# Reading a nanobody interface with a TusA family sulfurtransferase

The starting design was a nanobody lying across a largely helical face of its target, a TusA family sulfurtransferase from a Candidatus Bathyarchaeota archaeon.

Target: MDRLILDARGKMCPWPVLLTSEKLKTIDSGALIEVIVDYPPAKENVVRFAEMKGHVVVDVKEENGQWRIIIKKS

Starting nanobody: QVQLVESGGGLVQAGGSLRLSCAASGSISPYALLGWYRQAPGKQRELVAAIFSDGEAAYADSVKGRFTLSRDNAKNTVYLQMNSLKPEDTAVYYCNVDSPYDYWGQGTQVTVSS

In silico complex, binder last:
Amino acid sequence: MDRLILDARGKMCPWPVLLTSEKLKTIDSGALIEVIVDYPPAKENVVRFAEMKGHVVVDVKEENGQWRIIIKKS
Amino acid sequence: QVQLVESGGGLVQAGGSLRLSCAASGSISPYALLGWYRQAPGKQRELVAAIFSDGEAAYADSVKGRFTLSRDNAKNTVYLQMNSLKPEDTAVYYCNVDSPYDYWGQGTQVTVSS
């Protein structure tokens, strides 16, 4: 599946969740989005938000203090 | 289902203050995204302020220092204190709760006269 990249590095909470929420509204069910954050609370919040919405967090990849959160829109 | 009840809008002179309230009925996730958006005539809806869970609020640059968002988790209510109002703040203000569906209030008119 193709996926869009949302770069939320440098953003303090709740901006990563807010940006994720807005981006998810622009894509179709079944599409993938990759959210990039560099702040540990933001990683947890984006995951919790996506799951609360009923989306699937396919993977969370950690690299050099950054997280790439792969979300499939249900 | 969630219903949103907005109040507090109205007409005010520039420099004045208003306090908006949005009470959500029904069950809301502790991971809900809550906030206020506004739409002026002929413009797209824009973020005013939002909060996720029990964290810090985010504000649009145009309202920072003038608007304060707060919430009462026990009542599932958010408040928007609007100080130092300007004519450019004139808009319909919408309460938004994203939990798990994206719920919107009917809007409340805020008009700031010069």
């Amino acid at each position: 599946m193709d996926r869009l990249i949302l770069d939320a590095r440098g953003k303090m909470c709740p901006w990563p969740v807010l940006l994720t929420s807005e981006k998810l509204k622009t894509i179709d069910s079944g599409a993938l989005i990759e959210v990039i954050v560099d702040y540990p609370p933001a990683k947890e919040n984006v995951v919790r938000f996506a799951e609360m919405k009923g989306h699937v967090v396919v993977d969370v990849k950690e690299e050099n203090g950054q997280w790439r959160i792969i979300i499939k829109k249900s | 289902q969630v219903q949103l009840v907005e109040s507090g809008g109205g007409l005010v002179q520039a420099g004045g203050s208003l306090r908006l309230s949005c009470a959500a009925s029904g069950s809301i996730s502790p991971y809900a995204l809550l906030g206020w958006y506004r739409q002026a005539p002929g413009k797209q809806r824009e973020l005013v302020a939002a909060i996720f869970s029990d964290g810090e609020a985010a504000y649009a640059d145009s309202v920072k220092g003038r608007f304060t968002l707060s919430r009462d988790n026990a009542k599932n209510t958010v408040y928007l204190q609007m100080n130092s109002l300007k004519p450019e703040d004139t808009a319909v203000y919408y309460c938004n709760v994203d939990s798990p569906y994206d719920y919107w209030g009917q809007g409340t008119q805020v008009t700031v006269s010069s």

Numbering is sequential along each chain, not by an antibody scheme. All structures and binding effects here were computed, and none was measured.

The binder's Leu33, Leu47, Ala50, Phe52 and Ala58 covered a hydrophobic patch formed by the target's Pro14, Trp15, Val17, Leu18 and Phe49. CDR1 lay against target Arg48 and Met52, CDR3 paired two aspartates with target Lys25 and Lys53, and framework Tyr37 hydrogen-bonded to target Glu22. Each trial was compared with the baseline, the best design up to that point.

## Trial 1: E56P

Glu56, in the binder's CDR2, only grazed the target's loop residues Cys13 and Pro14. For the E56P variant, predicted affinity improved, and it became the baseline. Proline touched the same pair just as lightly, so contacts did not explain the gain. Its ring may have stiffened CDR2.

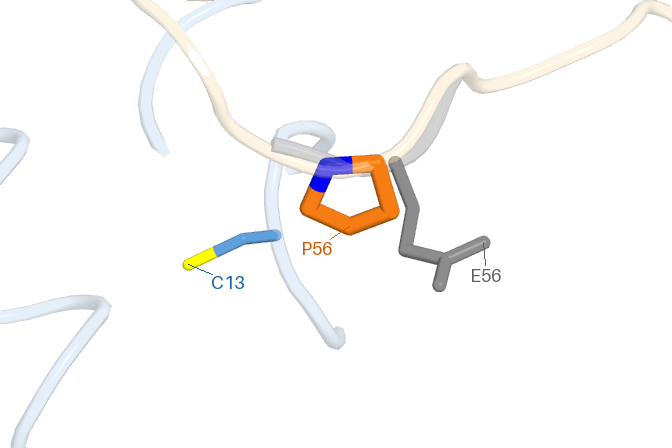
E56P beside Cys13, with the old side chain gray, the new one orange and target residues blue. Throughout, dashed lines are the polar contacts of just the one model drawn; only those that persist from model to model count as bonds in the text.

## Trial 2: G55R

Neighbouring Gly55 had no consistent contact with the target. Modelled binding after G55R was worse than the baseline's, and glycine stayed. Arginine reached target Cys13 and Pro41 and hydrogen-bonded to Tyr39, while in CDR3 Ser99 replaced Pro100 against target Met52. Glycine may allow a backbone turn that arginine strains.

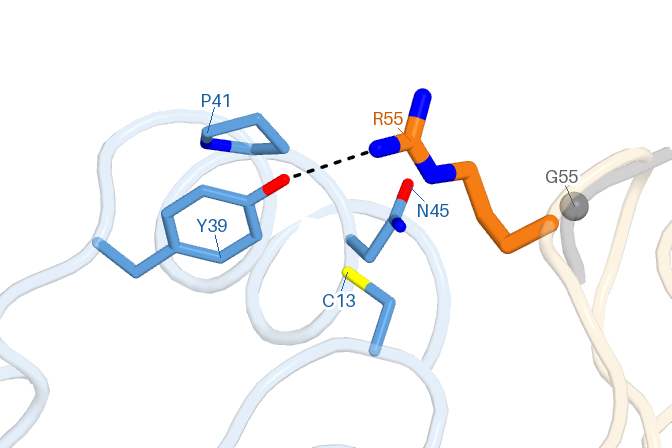
G55R with target Cys13, Tyr39, Pro41 and Asn45.

## Trial 3: L33V

Leu33, in CDR1, rested against target Val17, Leu18 and Phe49 in the baseline. Predicted affinity was compromised by L33V, which was dropped. Valine lost Val17, and binder Leu47 came away from Leu18. The shorter side chain probably left the hydrophobic centre underfilled.

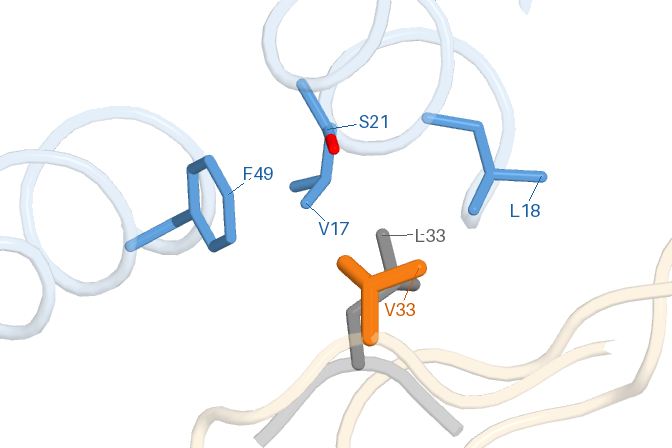
L33V with target Val17, Leu18, Ser21 and Phe49.

## Trial 4: A58V

Ala58, in CDR2, sat against target Pro14 and Trp15. The calculation for A58V suggested poorer binding, so alanine remained. Valine kept both partners, but binder Leu47 lost target Leu18, and Ser29 and Pro100 lost target Met52. Extra bulk at this close approach may have shifted the whole nanobody.

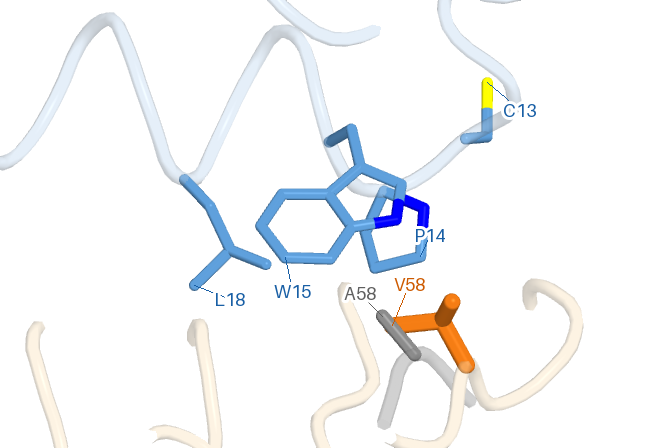
A58V with target Cys13, Pro14, Trp15 and Leu18.

## Trial 5: D102N

Asp102, in CDR3, formed a salt bridge with target Lys25. The expected effect of D102N was weaker binding, and it was set aside. Asparagine merely brushed Lys25 and Lys53, and binder Tyr31 lost target Met52. Since the two side chains are nearly the same size, the missing charge was the likely cause.

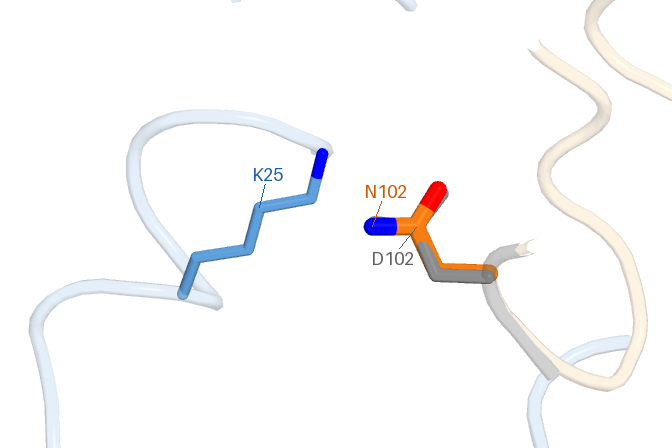
D102N with target Lys25.

## Trial 6: Y31R

Tyr31, in CDR1, lay against target Arg48 and Met52. With Y31R, predicted affinity declined and the baseline stood. Arginine hardly engaged either residue, and binder Ser99 again replaced Pro100 at Met52. A positive charge was probably unwelcome beside Arg48.

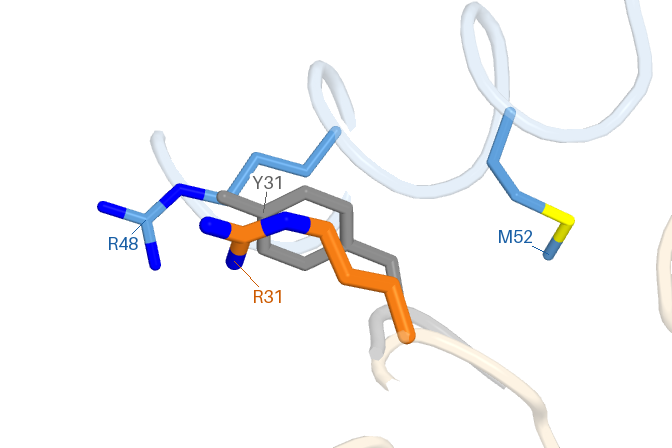
Y31R with target Arg48 and Met52.

## Trial 7: L33F

This mutation returned to binder Leu33, seated on target Val17, Leu18 and Phe49. Modelled binding after L33F was far worse than the baseline's, and leucine was kept. The complex could not be placed with confidence, leaving no contacts to interpret. Taken with valine, this suggested a space fitted to leucine and too tight for a ring.

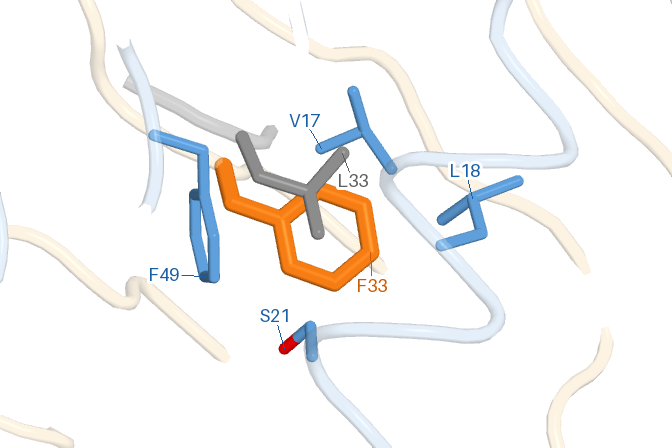
L33F with target Val17, Leu18, Ser21 and Phe49.

## Trial 8: Y31D and D54N

Binder Tyr31 contacted target Arg48 and Met52, whereas Asp54, in CDR2, had no regular partner. Predicted affinity improved with Y31D and D54N, and both entered the baseline.

Asp31 kept both contacts and added a salt bridge to Arg48, while Asn54 remained unengaged. Binder Ser53 gained a hydrogen bond to Arg48, and Pro56 settled against target Cys13. Charge pairing would fit the earlier arginine result, but neither mutation was tested alone, so the credit could not be divided.

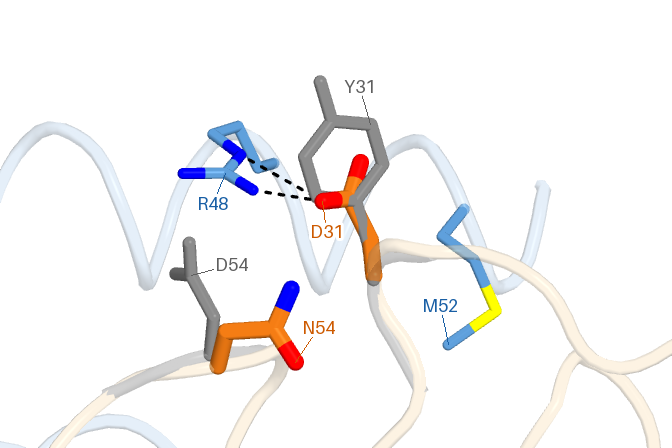
Y31D and D54N, with target Arg48 and Met52.

## Trial 9: F52Y

Phe52, in CDR2, nestled among target Val17, Asn45, Arg48 and Phe49. Modelling F52Y suggested poorer binding, and it was not adopted. Tyrosine hydrogen-bonded to the Phe49 backbone but lost Arg48. Binder Ser53 also lost its bond to Arg48, and Ser29 and Asp31 left target Met52. Accommodating the hydroxyl apparently cost more than its bond returned.

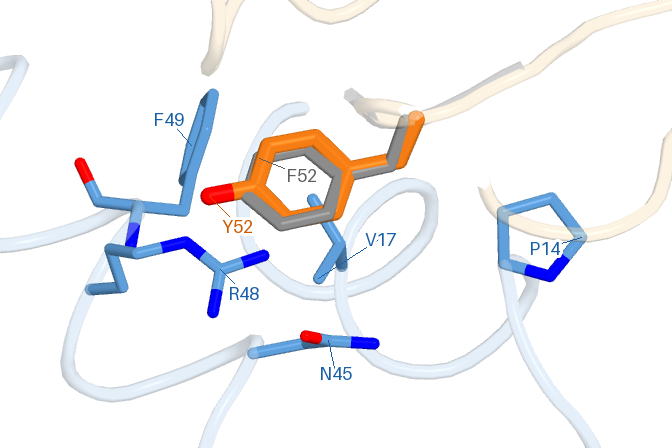
F52Y with target Pro14, Val17, Asn45, Arg48 and Phe49.

## Trial 10: D98E

Asp98, in CDR3, hydrogen-bonded to target Ser21, lay against Phe49 and Lys53, and made a salt bridge with the latter. The expected effect of D98E was stronger binding, and it joined the baseline. Glutamate preserved all these interactions and added a salt bridge to Lys25. Its extra methylene presumably brought both lysines within reach.

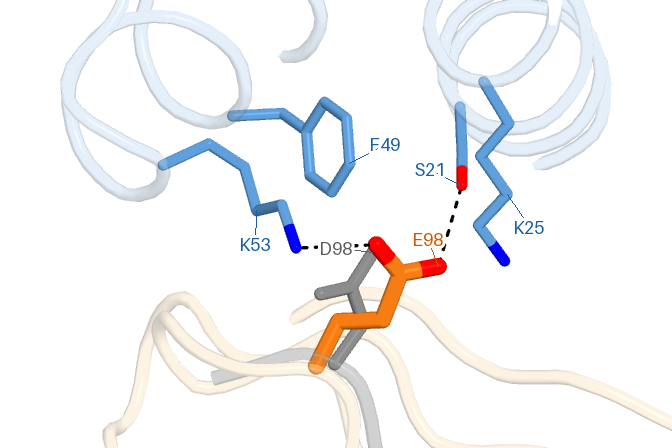
D98E with target Ser21, Lys25, Phe49 and Lys53.

## Trial 11: D31Y and F52Y

Binder Asp31 paired with target Arg48 and touched Met52, while Phe52 met Val17, Asn45, Arg48 and Phe49. For the D31Y and F52Y variant, predicted affinity fell sharply, and both were discarded. Tyr31 touched only Arg48, with no salt bridge, and Tyr52 kept only Val17 and Asn45. Binder Pro100 also lost its packing against target Lys53. Weakening two adjacent anchors together plausibly explained the large drop.

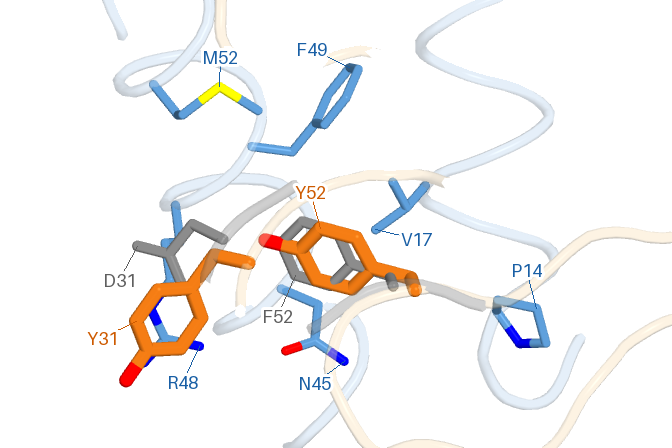
D31Y and F52Y with target Pro14, Val17, Asn45, Arg48, Phe49 and Met52.

## Trial 12: S53Y

Ser53, in CDR2, touched target Arg48 only lightly in this baseline. Modelled binding after S53Y was worse, so serine stayed. Tyrosine lay more fully against Arg48 and nothing was lost elsewhere, so the contacts left the decline unexplained.

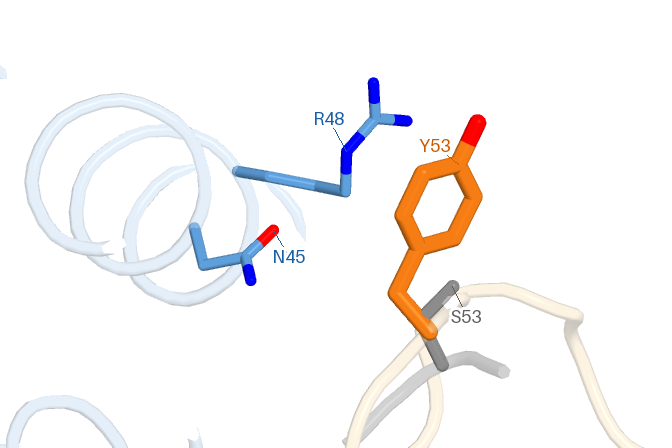
S53Y with target Asn45 and Arg48.

## Trial 13: G55R

Binder Gly55, still without a stable partner, was mutated on the updated baseline. Predicted affinity was severely compromised by G55R, and it was rejected. Arginine again reached target Cys13, Pro41 and Tyr39, but now binder Pro56 lost Cys13. Disturbing that contact may have added to any strain in the turn.

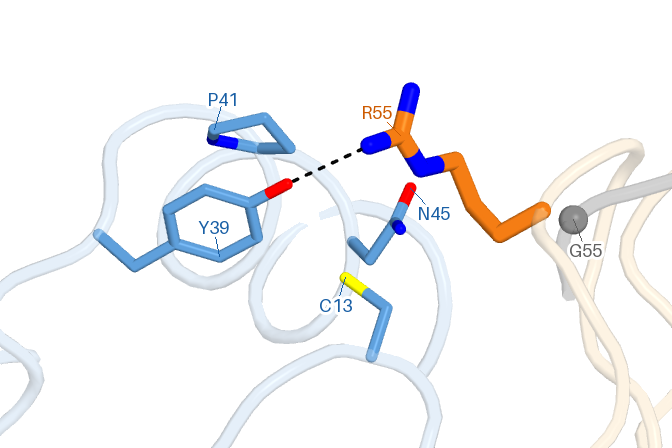
G55R with target Cys13, Tyr39, Pro41 and Asn45.

## Trial 14: F52Y and G55R

This trial changed binder Phe52, among target Val17, Asn45, Arg48 and Phe49, together with the unengaged Gly55. The calculation suggested far poorer binding, and neither mutation was kept. Tyr52 traded Arg48 for the bond to the Phe49 backbone, and Arg55 took over target Cys13 from Pro56. Binder Glu98 lost its packing against target Lys53 and approached the like-charged Glu22. Since G55R alone had caused a large predicted drop, it may have accounted for much of this one.

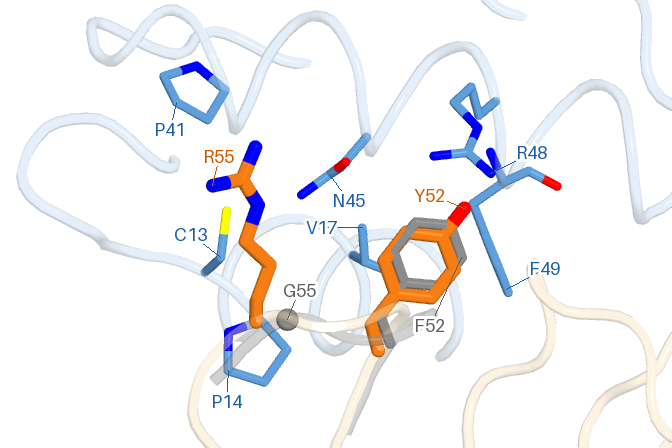
F52Y and G55R with target Cys13, Pro14, Val17, Pro41, Asn45, Arg48 and Phe49.

## Trial 15: F52Y

Binder Phe52, with the same four partners, was next mutated alone on the Glu98 baseline. The expected effect of F52Y was weaker binding, and phenylalanine remained. Tyrosine again bonded to the target's Phe49 backbone and lost Arg48. The decline was milder than in trial 11, implying that removing Asp31 had contributed there.

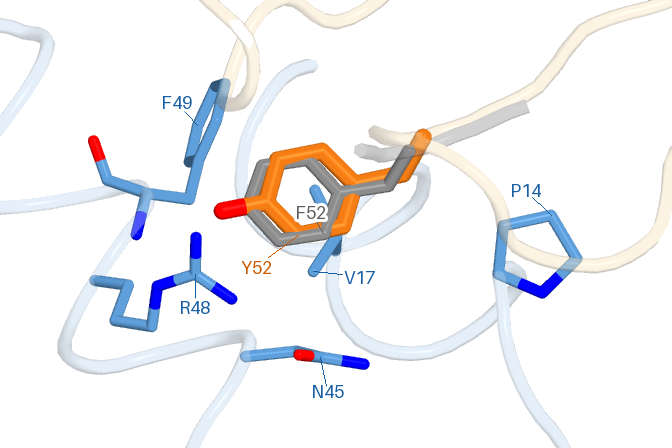
F52Y with target Pro14, Val17, Asn45, Arg48 and Phe49.

## Trial 16: F52Y and S53Y

Binder Phe52 contacted target Val17, Asn45, Arg48 and Phe49, while Ser53 skimmed Arg48. With F52Y and S53Y together, predicted affinity declined, and the baseline was unchanged. Tyr52 kept all four partners and made the backbone bond, and Tyr53 leaned on Arg48, but binder Asp31 lost its salt bridge. The two rings may have crowded Arg48 away from it.

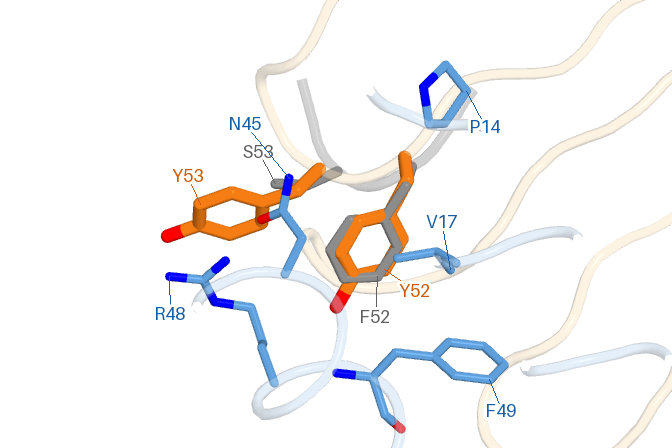
F52Y and S53Y with target Pro14, Val17, Asn45, Arg48 and Phe49.

## The resulting design

The best design came from trial 10 and carried Y31D, D54N, E56P and D98E. It was predicted to bind far better than the start, with moderate confidence in the modelled interface.

Final nanobody: QVQLVESGGGLVQAGGSLRLSCAASGSISPDALLGWYRQAPGKQRELVAAIFSNGPAAYADSVKGRFTLSRDNAKNTVYLQMNSLKPEDTAVYYCNVESPYDYWGQGTQVTVSS

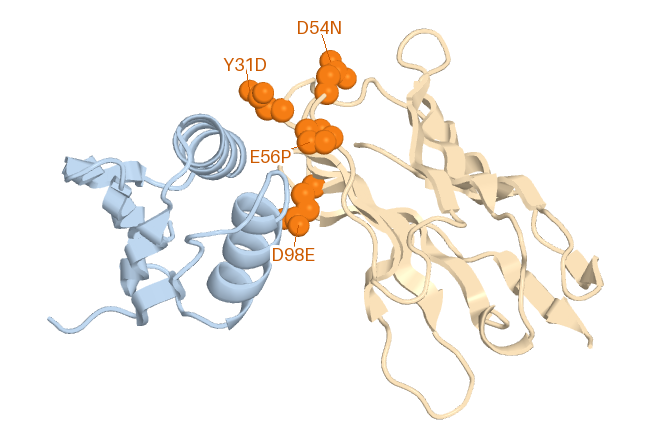
The final complex, with the target pale blue, the binder pale orange and side chains that differ from the start as orange spheres.

## What this target wants

The predictions favored a closely fitted hydrophobic centre: binder Leu33 against target Val17, Leu18 and Phe49, Phe52 in the adjoining hollow, and a small Ala58 beside Pro14 and Trp15. Binder Leu47, Ala50 and Pro100 supplied further contacts but were never varied.

Around that centre they favored acidic side chains facing the target's basic ones, with Asp31 at Arg48, Glu98 between Lys25 and Lys53, and Asp102 at Lys25. CDR2 fared best with Ser53, Gly55 and Pro56.

They disfavored resizing Leu33, enlarging Ala58, neutralizing Asp102, and placing arginine at binder positions 31 or 55 or tyrosine at 52 or 53. New contacts alone were a poor guide, since both Tyr52 and Arg55 added hydrogen bonds while lowering predicted affinity.